# Fitting a nanobody to a DUF4189 protein

A tryptophan sits on a strand of the DUF4189 domain-containing protein from Amycolatopsis taiwanensis, its broad ring flanked by an asparagine and a glutamate. Here we follow a nanobody designed against that surface. Every structure and binding outcome is a computer prediction, and none is measured.

Target: MAYSMSMDAVSASVRPRLESAEMAAINSCRSTGMNNPQYQGDCQGAVWVNNGYAAVAVHRQDNAVTAWGGGWGSSADRASQEAINRCENQGMGSCLIRENWEINPGPGAIGGSWGG

Starting nanobody: QVQLVESGGGLVQAGGSLRLSCAASGSISGILNMGWYRQAPGKQRELVATISSTGSPVYADSVKGRFTISRDNAKNTVYLQMNSLKPEDTAVYYCRHMVLEDGDLVPYWGQGTQVTVSS

Predicted complex (target, then binder):
Amino acid sequence: MAYSMSMDAVSASVRPRLESAEMAAINSCRSTGMNNPQYQGDCQGAVWVNNGYAAVAVHRQDNAVTAWGGGWGSSADRASQEAINRCENQGMGSCLIRENWEINPGPGAIGGSWGG
Amino acid sequence: QVQLVESGGGLVQAGGSLRLSCAASGSISGILNMGWYRQAPGKQRELVATISSTGSPVYADSVKGRFTISRDNAKNTVYLQMNSLKPEDTAVYYCRHMVLEDGDLVPYWGQGTQVTVSS
Repeated sequence: MAYSMSMDAVSASVRPRLESAEMAAINSCRSTGMNNPQYQGDCQGAVWVNNGYAAVAVHRQDNAVTAWGGGWGSSADRASQEAINRCENQGMGSCLIRENWEINPGPGAIGGSWGG
Repeated sequence: QVQLVESGGGLVQAGGSLRLSCAASGSISGILNMGWYRQAPGKQRELVATISSTGSPVYADSVKGRFTISRDNAKNTVYLQMNSLKPEDTAVYYCRHMVLEDGDLVPYWGQGTQVTVSS
């Protein structure tokens, strides 16, 4: 999954290799920004998962995103809680789930957070 | 293309209940999670609840214990049972289906249904 704080945009792609999935998600995020005057070129990798769940959480103030976090896990609840924890650890206030995704859920979930 | 149609919104007194439904039309494969989002005037659209393809729900803290999400995969339909409604639940409610298309996760949105909770 890739995220842009300036656009509040989430993009996700599924590819056989992690580097390809990361780049495809970032490129999809950037395509969303191609005529968006709010876009500041800040699309980046957020979180990846295989055989599991991913989520992004945000803190908003006056409709603007001021913090975000990515999380992953073997369940939607674990992914969501990790995303909230990473977002709230930035110290801006309470975070809410922006979006969550599943990627071939099953035994043996693996993942990582790149940002937030 | 996928078209989503919400139903079940309306006006209800505080403490009351409503059940929202959202059906997808057309031949649809690759639907993953389904969900409900809401937008009150002057606010951003926020997640209310989602349910995974395996039936695992996620709820916003503000609705936990009051709202229940469910899905019927045979009908490509998601439901939201809303109990103990409060005036702050007043919003346009949107359904969303997440679909895997050519290696990308693509969200499809309904047109929205108004829910108004009077005090």

Numbering is sequential along each chain, without an antibody scheme. The nanobody's first two binding loops, CDR1 and CDR2, meet target Y53, A76, N100 and E102. CDR3 runs along target A12 to R15 and reaches E99 and the tryptophan, W101. Each candidate adds substitutions to the best design so far.

## 1. S52L/D104N

Binder S52 grazes target Y53 and E102, while binder D104 hydrogen-bonds to target S13 and forms a salt bridge with R15. The predicted verdict is greatly reduced binding. No reliable complex emerges. Neutral asparagine cannot keep the salt bridge, though leucine's bulk may also matter.

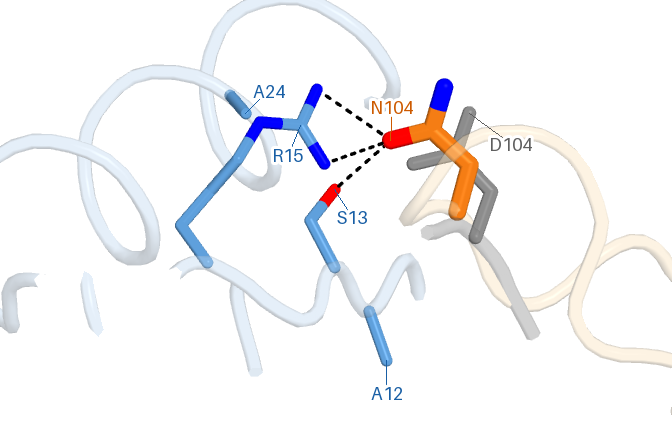
D104N near target S13 and R15, with the old side chain gray, the new orange and the target blue. Only one of the repeated predictions is pictured each time, with dashes for its possible hydrogen bonds; the discussion ignores those that don't recur across predictions.

## 2. L32K/L105A

In CDR1, L32 rests against target E102. In CDR3, L105 touches target A12 and W101 and pairs backbones with A12. The predicted direction for binding is upward, and both substitutions carry forward.

A105 preserves those contacts, and binder K32, N33 and L100 now meet target W101, although N33 loses its bond to the target N100 backbone. Alanine may leave others room to approach the ring, but either substitution could be responsible.

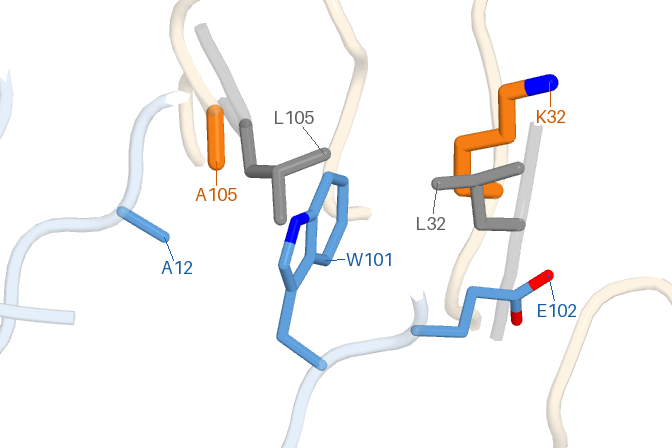
L32K/L105A beside target A12, W101 and E102.

## 3. N33Y/S53W/D102N

Binder N33 and S53 hydrogen-bond to target N100 and E102 respectively, and binder D102 skims target R15. In the prediction, this variant seems to bind far less strongly than the best design so far.

Y33 spreads across target N100 to E102, but W53 loses serine's hydrogen bonds and binder T54 loses its bond to target Y53. The large rings probably disturb this polar network.

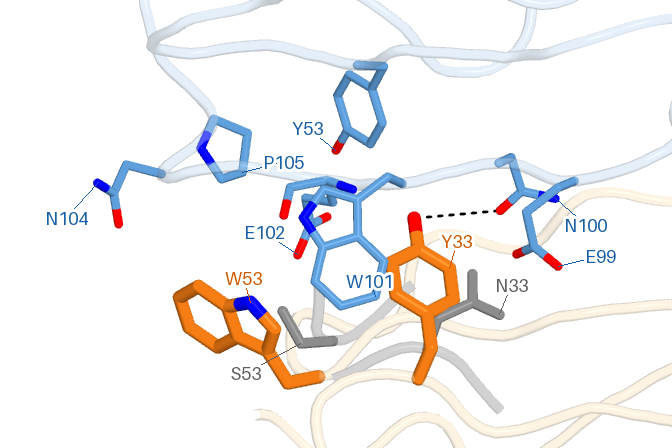
N33Y/S53W beside target Y53, N100, W101 and E102.

## 4. S56R/R96I

Binder S56 lies against target Y53, and binder R96 forms a salt bridge with target E99. As a result of these substitutions, predicted affinity falls sharply. The nanobody has no dependable placement, plausibly because isoleucine leaves the glutamate without its positive partner.

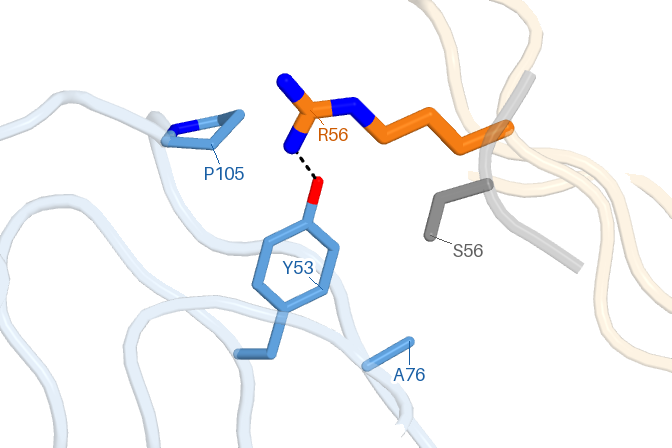
S56R near target Y53, A76 and P105.

## 5. L100D/D102P

In CDR3, L100 contacts target V14 and W101, while D102 hardly reaches target R15. The computed verdict is much weaker binding, with no clear pose. Aspartate puts charge against a nonpolar patch and proline restricts the loop, so either could be costly.

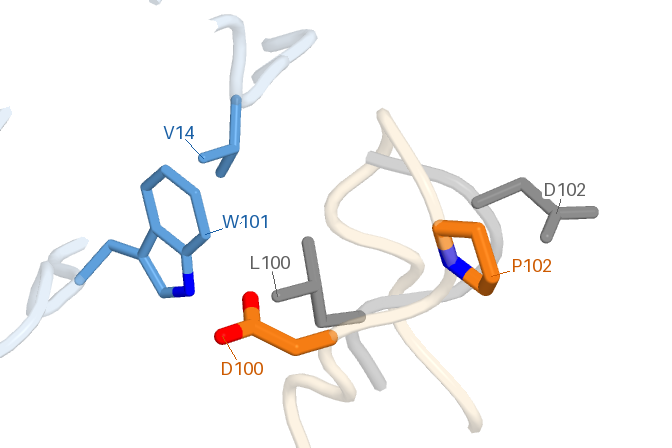
L100D/D102P near target V14 and W101.

## 6. S53Y/T54H/L100K

Binder S53 and T54 hydrogen-bond to target E102 and Y53 respectively, and binder L100 covers target V14 and W101. Predicted binding heads steeply downward. The geometry is uncertain, but rings may crowd CDR2, and lysine's charge may suit the nonpolar patch poorly.

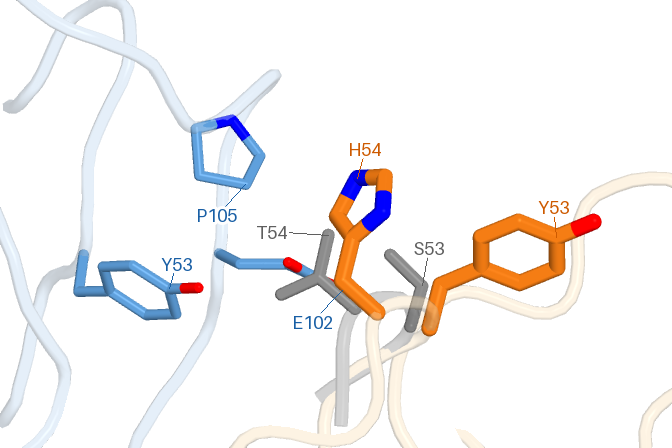
S53Y/T54H near target Y53, E102 and P105.

## 7. G103M/D104G

Binder G103 bonds through its backbone to target V14 and R15, and neighboring D104 holds target S13 and R15. This variant is expected to bind far less strongly. No convincing pose appears, perhaps because removing aspartate's side chain unmoors CDR3.

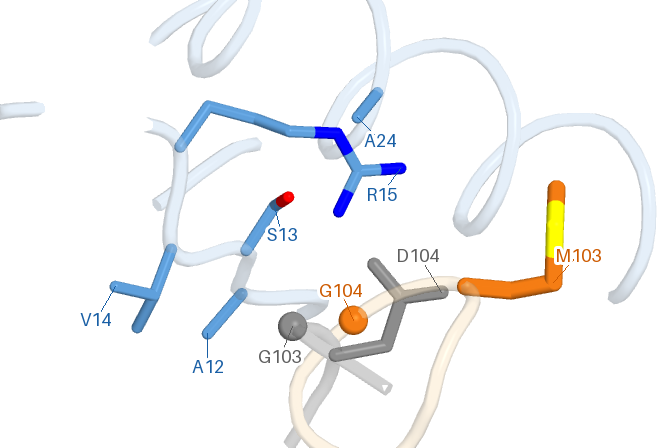
G103M/D104G near target S13, V14 and R15.

## 8. N33R/G103T

Binder N33 contacts target N100 and W101, while binder G103 pairs backbones with target V14. With these substitutions, computed affinity drops steeply and the pose becomes unreliable. Arginine may be too long, or branched threonine may strain the loop.

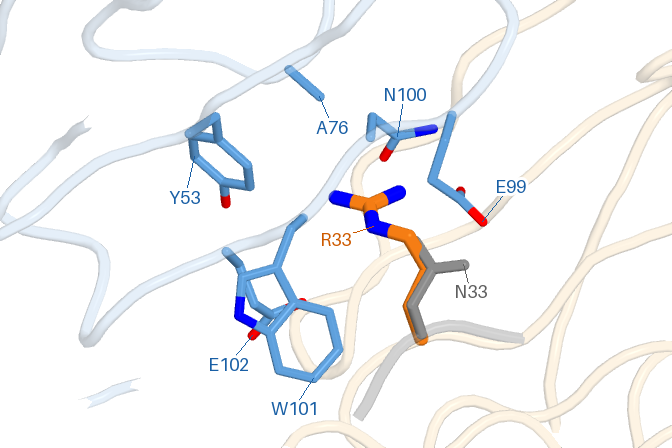
N33R overlaid on the earlier design's pose, near target N100, W101 and E102.

## 9. S56Q/G103A

Binder S56 touches target Y53, and the binder's G103 backbone holds target V14 and R15. The predicted verdict is essentially unchanged binding, so neither substitution is kept.

Q56 adds hydrogen bonds to target Y53 and the A76 backbone, and A103 retains glycine's bonds. Glycine appears replaceable, but the contacts do not explain why the added bonds bring no gain.

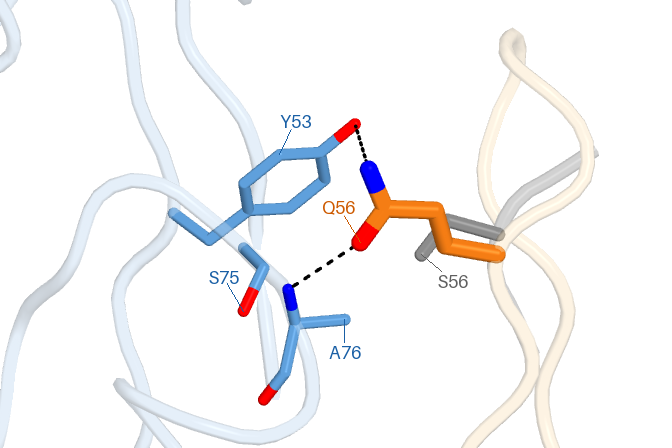
S56Q beside target Y53, S75 and A76.

## 10. P57A/L100F

Binder P57 brushes target A76, and binder L100 leans on target V14 and W101. The modelled direction for binding is downward. F100 keeps leucine's partners, while A57 makes no consistent contact. Losing proline's rigidity or fitting a flat ring could be the cost.

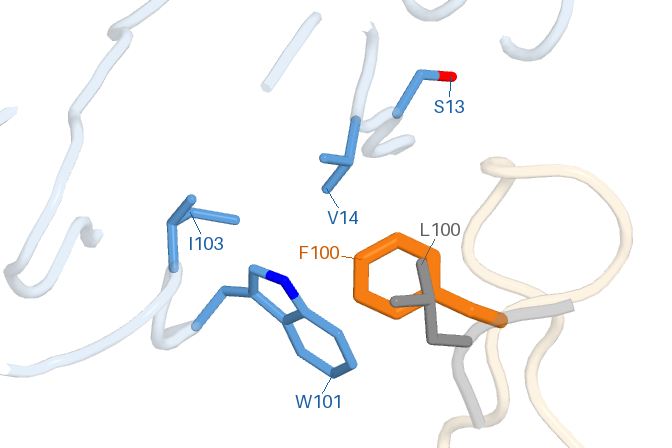
L100F beside target V14 and W101.

## 11. T50D/G103N

Binder T50 hydrogen-bonds to target N100, and binder G103 to target V14 and R15. This variant seems, in the model, to bind much less strongly.

N103 keeps the backbone bonds, but target N100 loses its hydrogen bonds with binder positions 50 and 33, and binder Y37 loses its bond to target E99. A negative charge near that glutamate is a plausible cause.

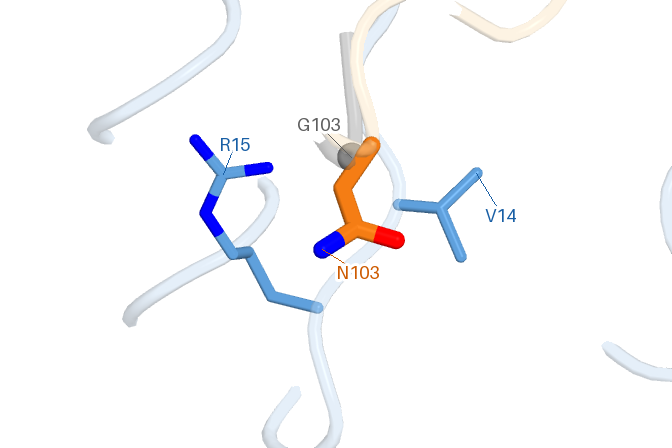
G103N beside target V14 and R15.

## 12. G103S/D104Y

Binder G103 and D104 together hold target S13 to R15. As a result of this pair, predicted affinity decreases. S103 preserves the backbone bonds, and Y104 stretches toward target A24 and S28 while hydrogen-bonding to R15. Broader contact apparently fails to replace the salt bridge.

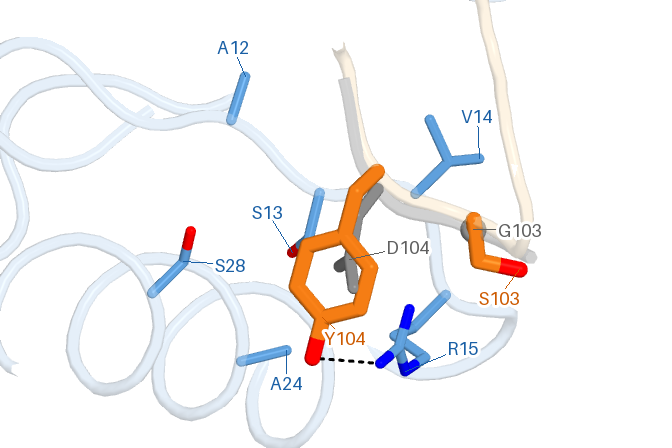
G103S/D104Y beside target S13, R15, A24 and S28.

## 13. S56D/V58L/D102E

In CDR2, S56 touches target Y53, and V58 touches target A76 and I97. Binder D102 grazes target R15. The computed verdict is improved binding, and all three carry forward.

D56 hydrogen-bonds to target Y53 and the A76 backbone, and the longer L58 meets target A76, S80 and N100. Binder L100 slips off target W101. Since binder E102 remains peripheral, the CDR2 pair is the likelier source of the gain.

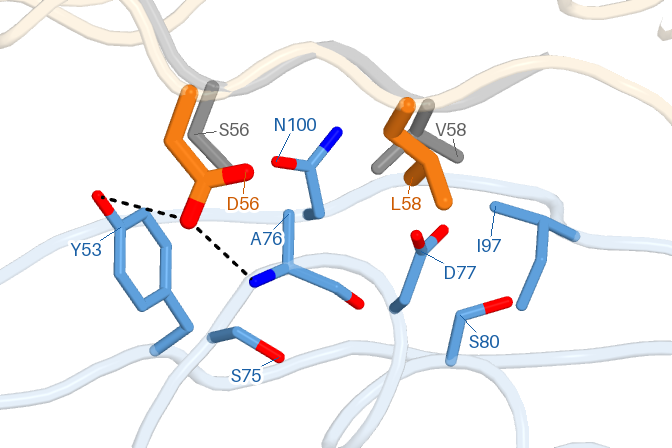
S56D/V58L beside target Y53, A76, S80 and N100.

## 14. D56S/G103R/A105Q

Binder D56 bonds to target Y53 and A76, while binder G103 and A105 pair backbones with target V14 and A12. Expected binding turns sharply downward, leaving no trustworthy pose. Serine may forfeit aspartate's bonds, and arginine may repel target R15.

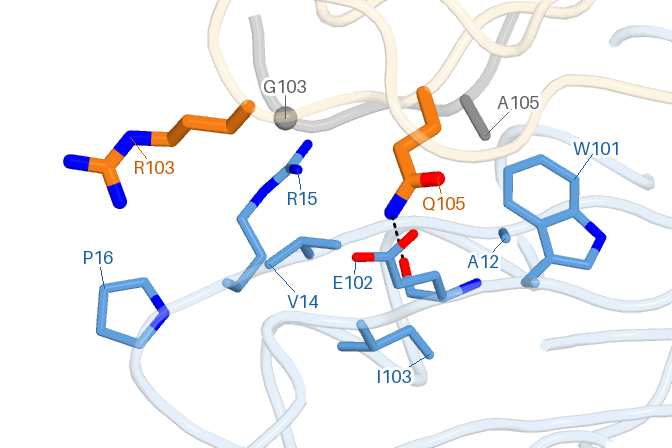
G103R/A105Q near target A12, V14, R15 and W101.

## 15. S52L/D56Q

Binder S52 and D56 both hydrogen-bond to target Y53. This variant is predicted to bind far less strongly than the best design so far.

L52 spreads across target Y53 and N100 to E102, but Y53 loses its hydrogen bonds with binder positions 52, 54 and 56. Leucine probably wedges this polar cluster apart, since glutamine at 56 is tolerated in candidate 9.

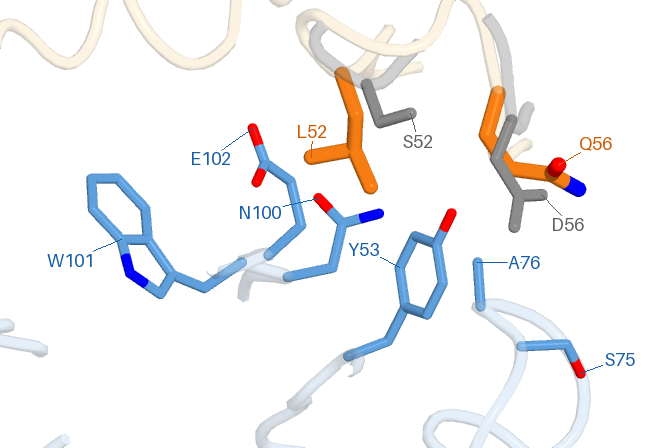
S52L/D56Q beside target Y53, A76, W101 and E102.

## 16. M98V/A105M

In CDR3, M98 and A105 both touch target W101, and A105 also pairs with target A12. As a result of these substitutions, predicted affinity increases, and both are kept.

V98 and M105 retain those contacts. Binder N33 gains bonds to the target backbone at N100 and E102, while binder K32 leaves target W101 and binder T50 loses its bond to target N100. Redistributing bulk around the tryptophan may seat CDR1 better.

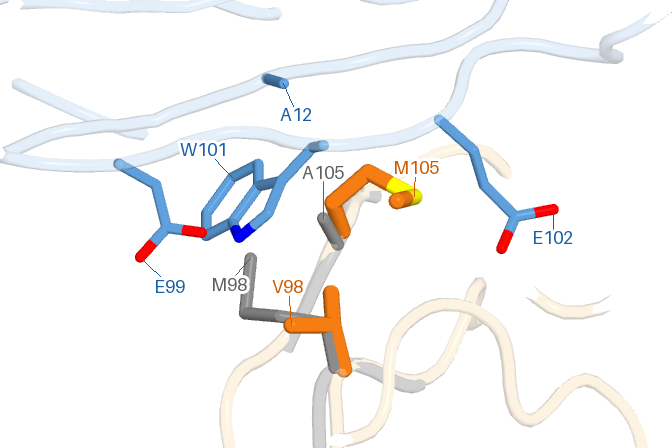
M98V/A105M beside target A12 and W101.

## 17. S53G/L58F/L100Y

Binder S53 bonds to target E102, binder L58 nestles among target A76, D77, S80 and N100, and binder L100 touches target V14. The modelled verdict is greatly reduced binding.

G53 keeps only the backbone bond, F58 trades target N100 for I97, and Y100 stays on target V14. Binder N33 also leaves target W101. The missing hydroxyl and larger rings may share the blame.

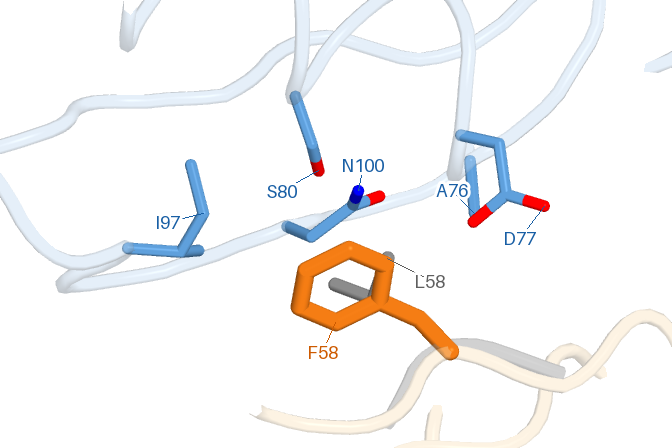
L58F beside target A76, D77, S80 and I97.

## 18. S52L/D56Q

This pair returns with V98 and M105 in place, again replacing binder residues that hydrogen-bond to target Y53. The predicted direction is steeply downward. L52 touches the tyrosine without bonding, Q56 scarcely reaches it, and binder N33 loses its bonds to target E102. Again, packing seems a poor substitute for the polar network.

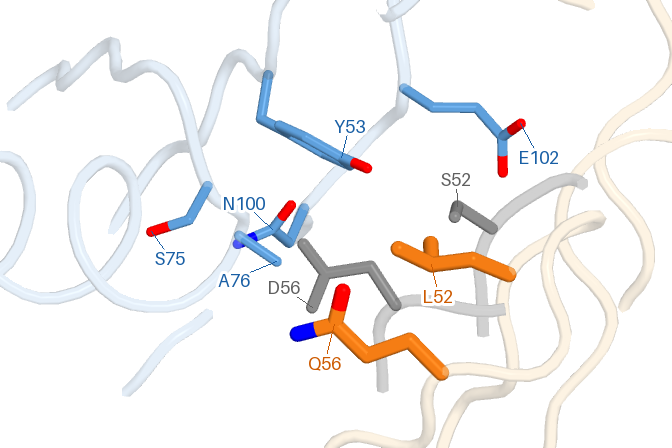
S52L/D56Q beside target Y53, A76, N100 and E102.

## 19. N33R/S52L

Binder N33 grips the target backbone at N100 and E102, and binder S52 bonds to target Y53. This variant is expected to bind far less strongly, and no credible complex forms. Both replacements may be too large, though neither is tested alone.

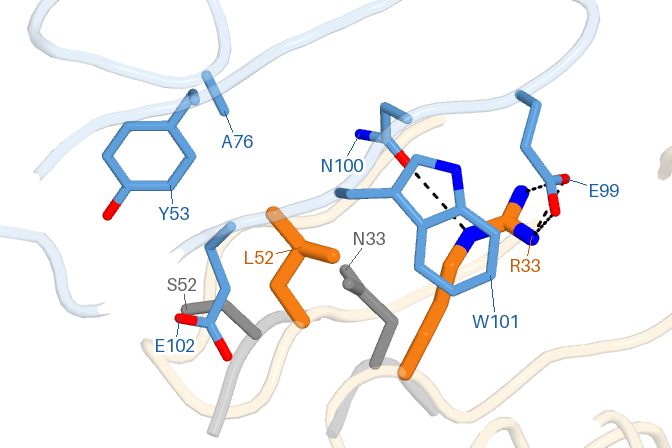
N33R/S52L near target Y53, N100, W101 and E102.

## What this target wants

The best design overall is candidate 16, which carries L32K/S56D/V58L/M98V/D102E/L105M and is predicted to bind far better than the start.

Final nanobody: QVQLVESGGGLVQAGGSLRLSCAASGSISGIKNMGWYRQAPGKQRELVATISSTGDPLYADSVKGRFTISRDNAKNTVYLQMNSLKPEDTAVYYCRHVVLEEGDMVPYWGQGTQVTVSS

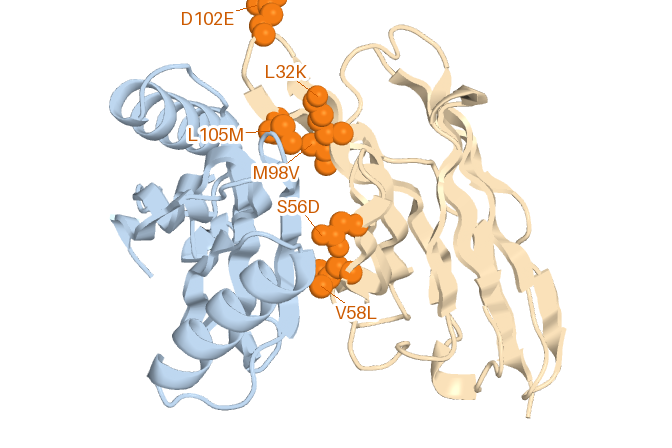
The final complex, with the target pale blue, the binder pale orange and side chains that differ from the start as orange spheres.

The predictions favor compact polar side chains at binder positions 33, 52, 53, 54 and 56, hydrogen-bonding around target Y53 and the N100 to E102 strand. They also favor complementary charges, with binder R96 facing target E99 and binder D104 facing target R15.

The preferred packing is aliphatic: binder V98 and M105 on target W101, binder L100 on target V14, and binder L58 against the target's A76 to S80 helix. Binder positions 103 and 105 supply backbone pairing, with glycine or alanine the safest choice at 103.

Because the substitutions come in groups, individual effects remain inferences. Still, the predictions argue against bulky residues at binder positions 33, 52 and 53, a negative charge at 50, charged or aromatic residues at 100, and giving up either salt bridge.